# Minibinder swaps against an ApeI dehydratase-like protein

The target was an ApeI dehydratase-like domain-containing protein from an unclassified Bdellovibrio, possibly just one domain of it.

Target sequence: MIDLAKELSGTYTIRTKSDEALEVEIKPSPAWPYFSGHFPQMPVLPAVAMIDISQHFVQEMMQSKNLLSNISSFRIKNPVAPNDKVLVKIQKELKDQAGVPADTYHVSWVSCEGDKPLADISLQFLEL

Starting binder: MLYKVKKVTIIDENGKTTEFYLDPEKGKVNLPLEAEKFENSEELKEKLKEAIEKSYTISIQFEH

The predicted pose of the binder on its target:
């Protein structure tokens, strides 16, 4: 089991934070367990790491450890390597505006260099 | 936290959907999410790898 709070320590900076949005600049560490065996000659951050990190920061926005009800959408667009500077942008979309049973957190991963899209992930959580 | 997976949907580049309905007792996953832990779903594991490589859209519905 990965201690995500420990692994993230010292790897990120909060750029902006509000009740509806969060922007985090992250530099994935080559030492992260996610890179072990994935892949020996070309380390790539796996999709599961992007989901885990996204969930972590959404829960920080919520100030709660609500359980996921859905990963309503995720799409990996480009690979992320160790030491790449990435921007993780989270935007809350209210359930009434989206016509769905729960608020949706849209998470965009983009490269800090040249605005290259890396992943899009949408998460919904149970209310506590 | 152990999550029970109920349904996985993959939408290809043409909008064609493929759905996998799972037995919640056999489709459990821990978050952080680890795809290789979908026990009796070798077909699903391969379809997820393909979907990631081809940048298809994936949806996962949990049961609580």
């Amino acid at each position: 089991m990965i201690d995500l709070a420990k692994e993230l320590s010292g790897t990120y900076t909060i750029r902006t934070k509000s009740d509806e949005a969060l922007e985090v600049e992250i530099k994935p560490s080559p030492a992260w367990p996610y890179f072990s065996g994935h892949f020996p000659q070309m380390p790539v951050l796996p999709a599961v790491a992007m989901i885990d990190i996204s969930q972590h920061f959404v829960q920080e926005m919520m100030q709660s450890k609500n359980l996921l009800s859905n990963i309503s959408s995720f799409r990996i667009k480009n690979p992320v390597a160790p030491n790449d500077k990435v921007l993780v942008k989270i935007q809350k979309e209210l359930k009434d505006q989206a016509g769905v049973p729960a608020d949706t957190y849209h998470v965009s991963w983009v490269s800090c260099e040249g605005d290259k899209p890396l992943a899009d992930i949408s998460l919904q959580f149970l209310e506590l | 936290m152990l999550y029970k997976v109920k349904k996985v949907t993959i939408i290809d580049e043409n909008g064609k959907t493929t759905e996998f309905y799972l037995d919640p007792e056999k489709g459990k996953v821990n978050l952080p999410l680890e795809a290789e832990k979908f026990e009796n779903s070798e077909e699903l594991k391969e379809k997820l790898k393909e979907a990631i490589e081809k940048s298809y859209t994936i949806s996962i519905q949990f049961e609580h």

All structures and outcomes here were computed predictions, and none was tested experimentally.

## Candidate 1

Introducing T57E + S59T + I60E + F62Y into the binder brought a steep decline in predicted binding, so the starting design remained the baseline, the best design so far. All four swaps lay in the binder's third strand, which had paired with target S69 to F74. The variant could not be placed reliably. Putting a charge where I60 had rested against target I71 may have contributed.

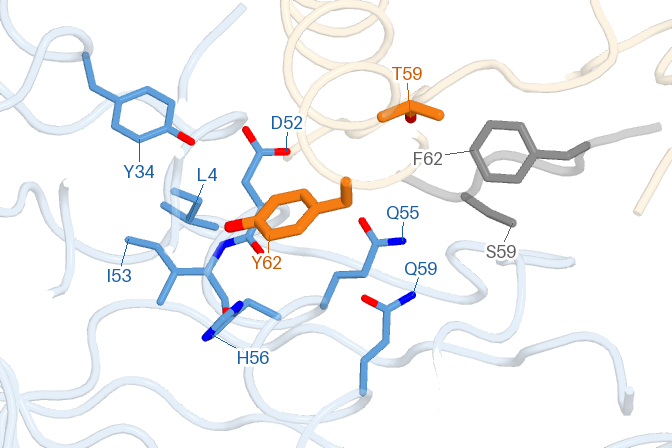
F62Y and S59T overlaid on the earlier pose near target D52, Q55 and H56, with old side chains gray, new ones orange and target residues blue. Each close-up shows one of several predicted models, with close polar atoms joined by dashes; the discussion ignores those that don't recur across predictions.

## Candidate 2

For predicted binding, Y3H + Y56F was very harmful. Binder loop residue Y3 had lain against target L67 and L68 and hydrogen-bonded to the L68 backbone, while Y56 had only grazed target F74 and R75. No dependable pose emerged, leaving the cause unclear.

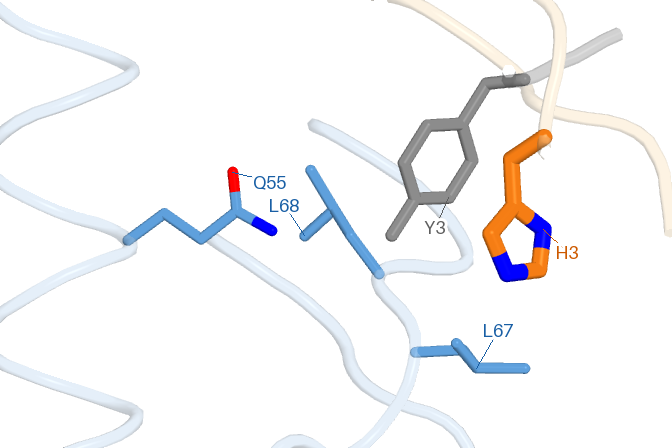
Y3H with target Q55, L67 and L68.

## Candidate 3

With S55E + T57W + I58L + Q61S, the modelled binder appeared to bind much less tightly. Binder S55 had hydrogen-bonded to target R75 and I76, T57 had met target S73, and I58 had paired with target F74. The new placement was uncertain. Leucine favors strands less than isoleucine, which might have weakened the pairing.

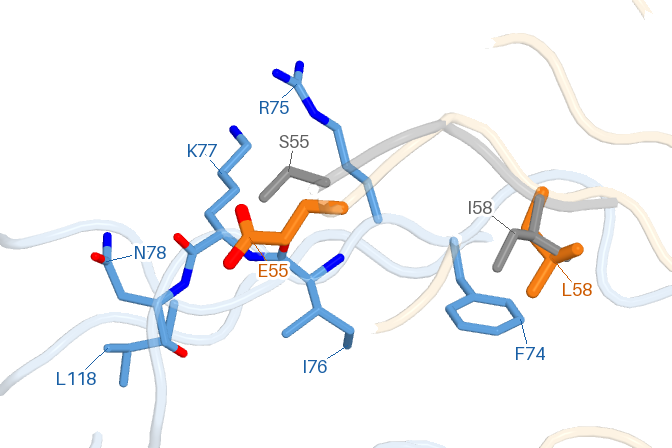
S55E and I58L overlaid on the earlier pose, with target F74, R75 and I76.

## Candidate 4

P32N + Q61Y + F62S + H64I was a large loss for predicted binding, with no trustworthy pose. Binder P32 had touched target D52, F62 had covered target L68 through I71, and H64 had reached target L67 and L126. Serine could hardly replace the F62 ring's broad surface, though that swap was not tested alone.

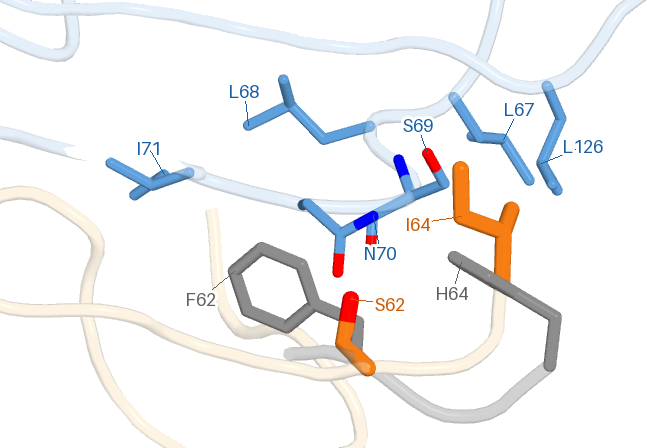
H64I and F62S overlaid on the earlier pose, with target L67 to I71 and L126.

## Candidate 5

The S55T + T57F variant's computed binding fell far short of the baseline's, and its position on the target was unresolved. Both swaps added bulk, at the binder loop beside target R75 and I76 and at the strand position facing target S73. Crowding was one possible cause.

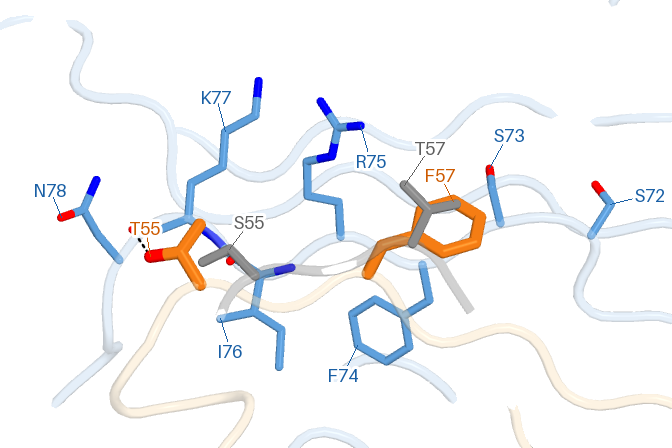
S55T and T57F with target S73 to I76.

## Candidate 6

Introducing Y3I + T57S produced a sharp drop in predicted binding and no convincing complex. Isoleucine lacked the hydroxyl and ring that binder Y3 had offered target L67 and L68. Serine removed a methyl group opposite target S73 and favors strands less than threonine. Either could have mattered.

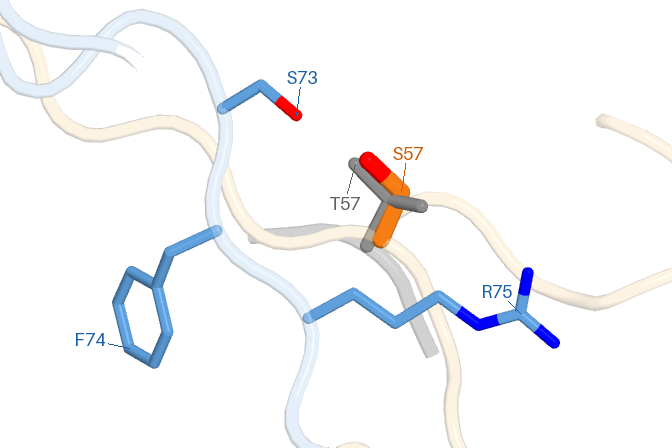
T57S overlaid on the earlier pose, with target S73, F74 and R75.

## Candidate 7

For modelled binding, Y3M + L33Y + I60K was severely harmful, and docking became unreliable. Binder Y3 had contacted target L67 and L68, whereas loop residue L33 had made no lasting contact. As in candidate 1, a charged residue replaced I60 opposite the nonpolar target I71, plausibly a poor match.

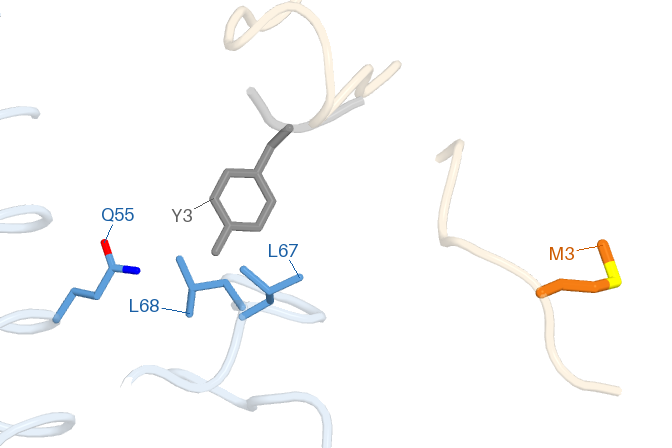
Y3M overlaid on the earlier pose, with target Q55, L67 and L68.

## Candidate 8

With E25K + Q61D, the binder was predicted to bind far less tightly and had no well-defined pose. Binder E25 had not engaged the target, and Q61 had only brushed target S69 and N70, so contacts explained little. Aspartate is a poor strand former and may have unsettled the third strand.

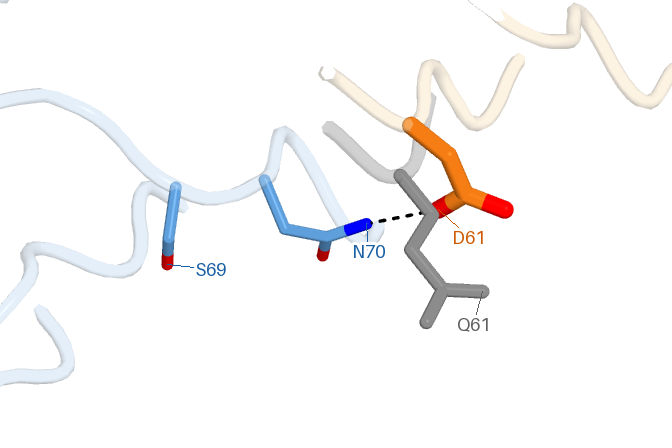
Q61D with target S69 and N70.

## Candidate 9

Y3F + I52V + S55D + F62H was a heavy loss for computed binding. The swaps removed the binder's Y3 hydroxyl near target L68, shortened helix residue I52 against target I76, put a charge beside target R75, and made the ring over target L68 to I71 more polar. Without a credible pose, their effects could not be separated.

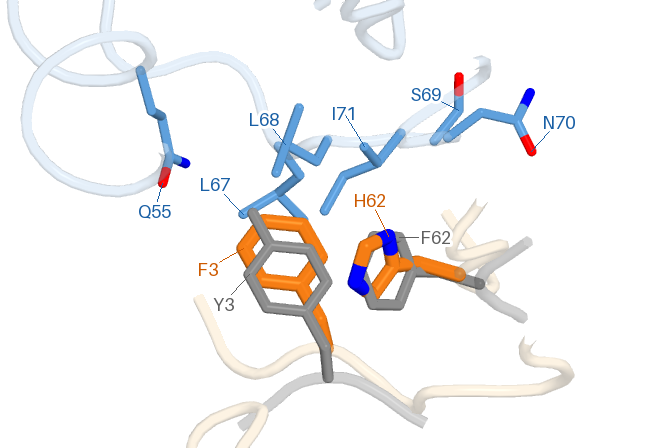
F62H and Y3F overlaid on the earlier pose, with target Q55 and L67 to I71.

## Candidate 10

In predicted binding, the P32A + S55A variant badly underperformed the baseline, and no reliable arrangement was found. Alanine removed the rigid ring of binder P32, which had touched target D52, and the S55 hydroxyl near the target I76 backbone. Changed loop shapes may have been responsible.

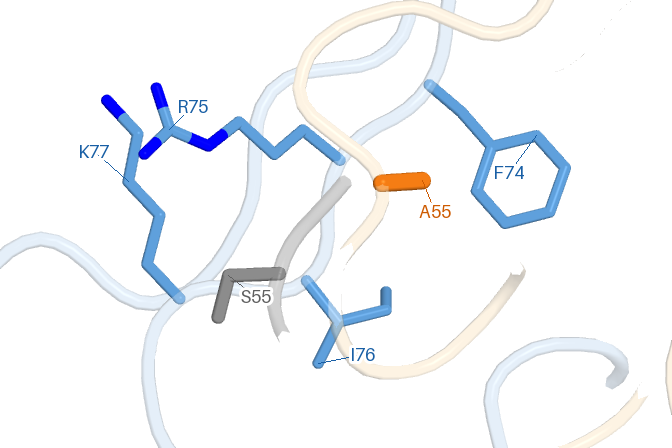
S55A overlaid on the earlier pose, with target F74 to K77.

## Candidate 11

Introducing K16E + L31N + H64V gave an improvement in predicted binding, and this became the baseline. Binder position 31 moved from target L68 to the helical target V48. At the binder's tail, V64 gave up histidine's hydrogen bond to the target L68 backbone, kept target L67 and L126, and added target S69. E16, in the second strand, stayed clear of the target.

Unchanged binder residues shifted too. L33 settled against target I51 and F74, and Y3 left target L67 and L68 to hydrogen-bond with target D52. The new nonpolar contacts of L33 may have supplied the gain, but no single swap could be credited.

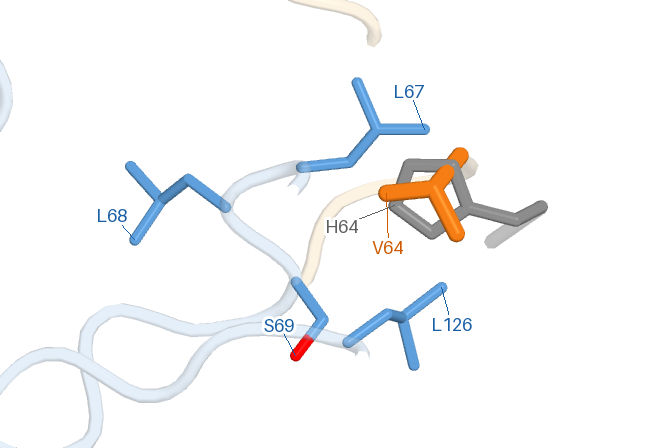
H64V with target L67, L68, S69 and L126.

## Candidate 12

For predicted binding, Y3Q + E53L was harmful, and it was not kept. Binder Y3 had touched target I51 and hydrogen-bonded to target D52 and Q55, whereas Q3 bonded to the target L68 backbone. Helix residue L53 made no contact. Binder N31 gained contacts with target V48 and I51, but binder T57 lost target R75 and V64 lost target L67. The exchange was apparently unfavorable.

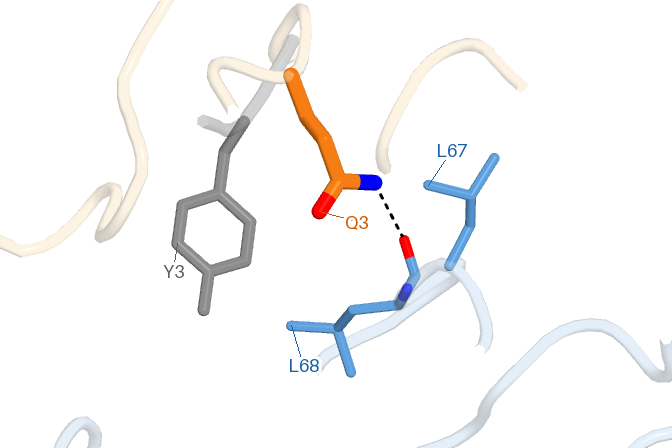
Y3Q with target L67 and L68, the old binder overlaid on the new pose.

## Candidate 13

With L33S + I52V, the computed binder appeared to bind much more weakly and could not be positioned with confidence. Both swaps removed nonpolar surface, from binder L33 against target I51 and F74 and from binder I52 against target I76. A small polar serine was probably ill suited to that hydrophobic patch.

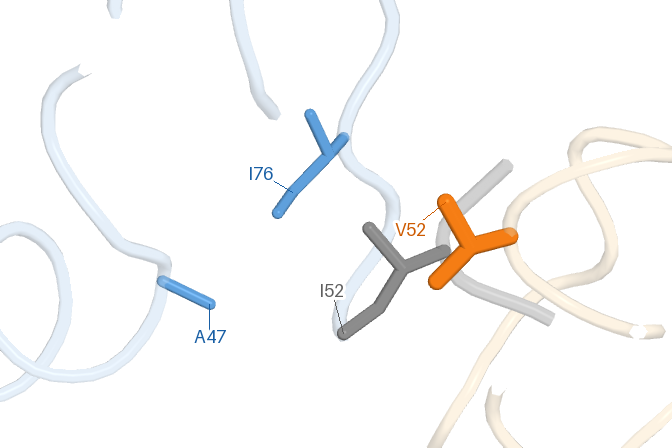
I52V overlaid on the earlier pose, with target A47 and I76.

## Candidate 14

Y3Q + A35I + N40G + E53L was a gain for predicted binding, and all four swaps entered the baseline. Binder Q3 again traded target I51, D52 and Q55 for target L68. I35, G40 and L53 made no lasting contact. Binder L33 and E34 gained target V48, while N31 lost it.

This candidate differed from candidate 12 only by A35I + N40G, so that pair accounted for the reversal. Both sat in binder loops and perhaps acted indirectly, by repositioning residues 33 and 34.

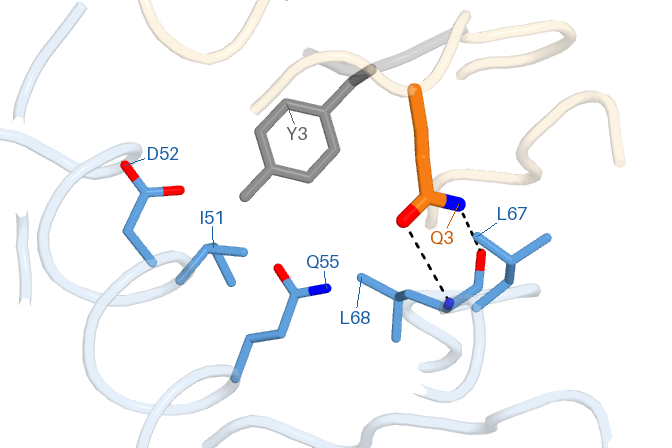
Y3Q with target I51, D52, Q55, L67 and L68.

## Candidate 15

The Q3E + L33F + I60Y variant's modelled binding lagged far behind the baseline's. Binder E3 lost the hydrogen bond to the target L68 backbone and scarcely reached that residue. F33 added target A47 to leucine's contacts, and Y60 still paired with target I71, but binder S59 lost its bond to the I71 backbone. The two larger rings may have distorted the fit.

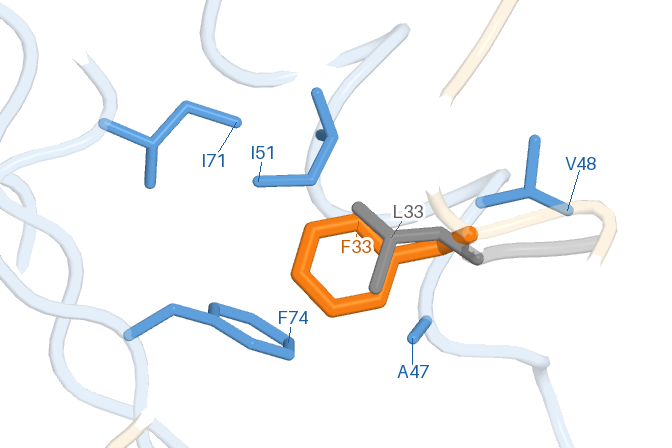
L33F with target A47, V48, I51, I71 and F74.

## Candidate 16

Introducing G27N + S55G brought an improvement in predicted binding, and both swaps were carried forward. Binder loop residue N27 stayed off the target. G55 kept the backbone hydrogen bond to target R75 but lost serine's bond to target I76, and binder I52 also left I76. Meanwhile, binder N31 hydrogen-bonded to the target V48 backbone and nestled against target V48 and I51.

Glycine may have allowed a loop shape unavailable to the glutamate, threonine, aspartate and alanine tried at 55, although G27N could also have been responsible.

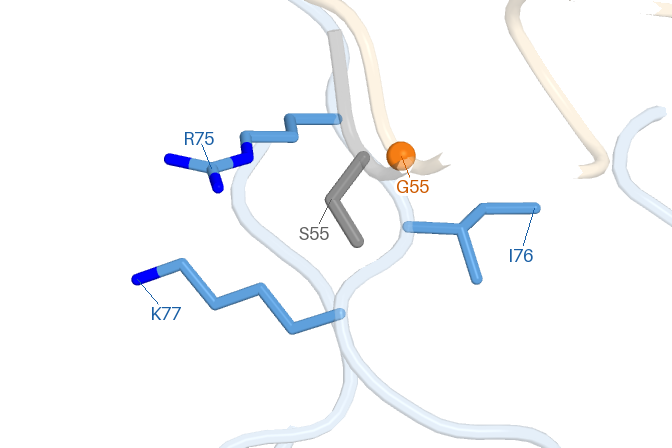
S55G with target R75, I76 and K77.

## Candidate 17

For computed binding, N30M + T57Q + F62Y was strongly harmful, and it was discarded. Binder M30 made fuller contact with target M1, and Q57 added a hydrogen bond to target R75. However, Y62 lost target I71, and binder V64 lost target L67. The added hydroxyl may have displaced the ring from a nonpolar site, outweighing the new contacts.

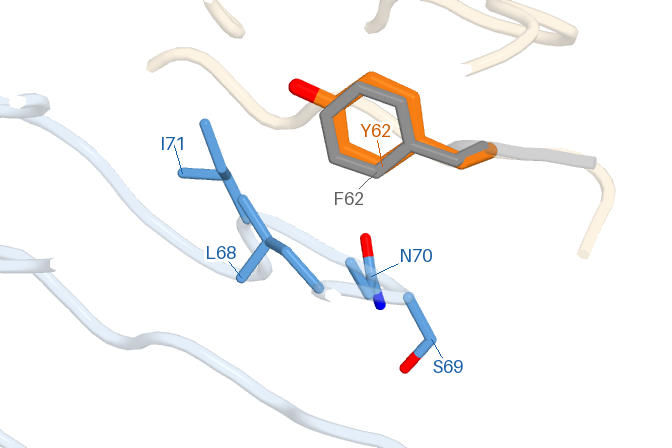
F62Y with target L68, S69, N70 and I71.

## Candidate 18

With N31L + L33V + I58V + I60V, the binder was predicted to bind far less tightly. Binder L31 abandoned asparagine's hydrogen bonds to target V48 and D52, shifting to target Q55 and L68. V33 touched only target I71, where leucine had reached target A47, V48, I51 and F74. V58 and V60 preserved the strand pairing, so the loop's withdrawal from the target helix seemed the likelier cause.

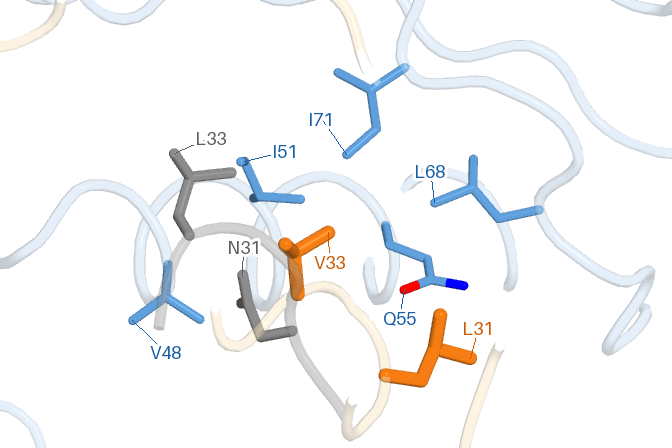
L33V and N31L with target V48, I51, Q55, L68 and I71, the old binder overlaid on the new pose.

## The best design and what the target favors

Candidate 16 was best overall, carrying Y3Q + K16E + G27N + L31N + A35I + N40G + E53L + S55G + H64V. Its predicted binding was far better than the starting design's, and its interface was modelled with confidence.

Final binder: MLQKVKKVTIIDENGETTEFYLDPEKNKVNNPLEIEKFEGSEELKEKLKEAILKGYTISIQFEV

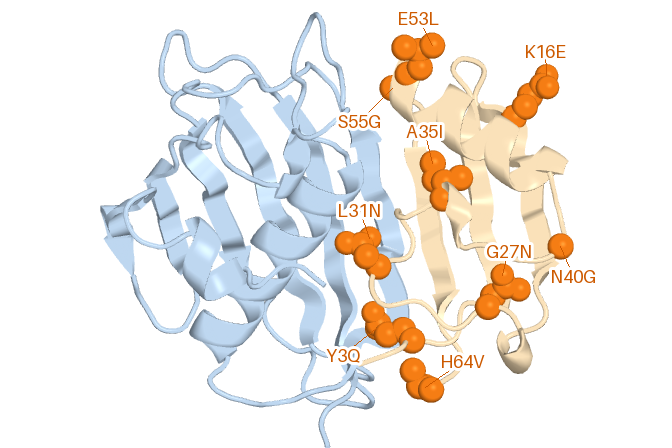
The whole final complex, with the target pale blue, the binder pale orange and side chains that differ from the start as orange spheres.

The predictions favored a binder strand paired along target S69 to F74. Backbone hydrogen bonds joined binder I58 to target F74, I60 to target I71 and F62 to target S69, and all three added nonpolar side-chain contact. Between them, the small polar T57 met target S73, and S59 bonded to the backbone of target I71 and S72. At the ends, binder G55 bonded to target R75, and the compact, nonpolar V64 met target L67, S69 and L126.

They also favored a loop seated on the target helix. Binder N31 supplied an amide for hydrogen bonds to target V48 and D52, and L33 a medium-sized aliphatic side chain for target A47, V48, I51 and F74. Around them, binder P32 touched target I71, E34 target V48, and I52 target A47.

Since swaps always came in groups, the cautions were tentative. The predictions argued against charges at binder 60, polar replacements for F62, resizing L33 or T57, and enlarging position 55. Added contacts did not guarantee better predicted binding, and loop residues that never touched the target could still decide the outcome.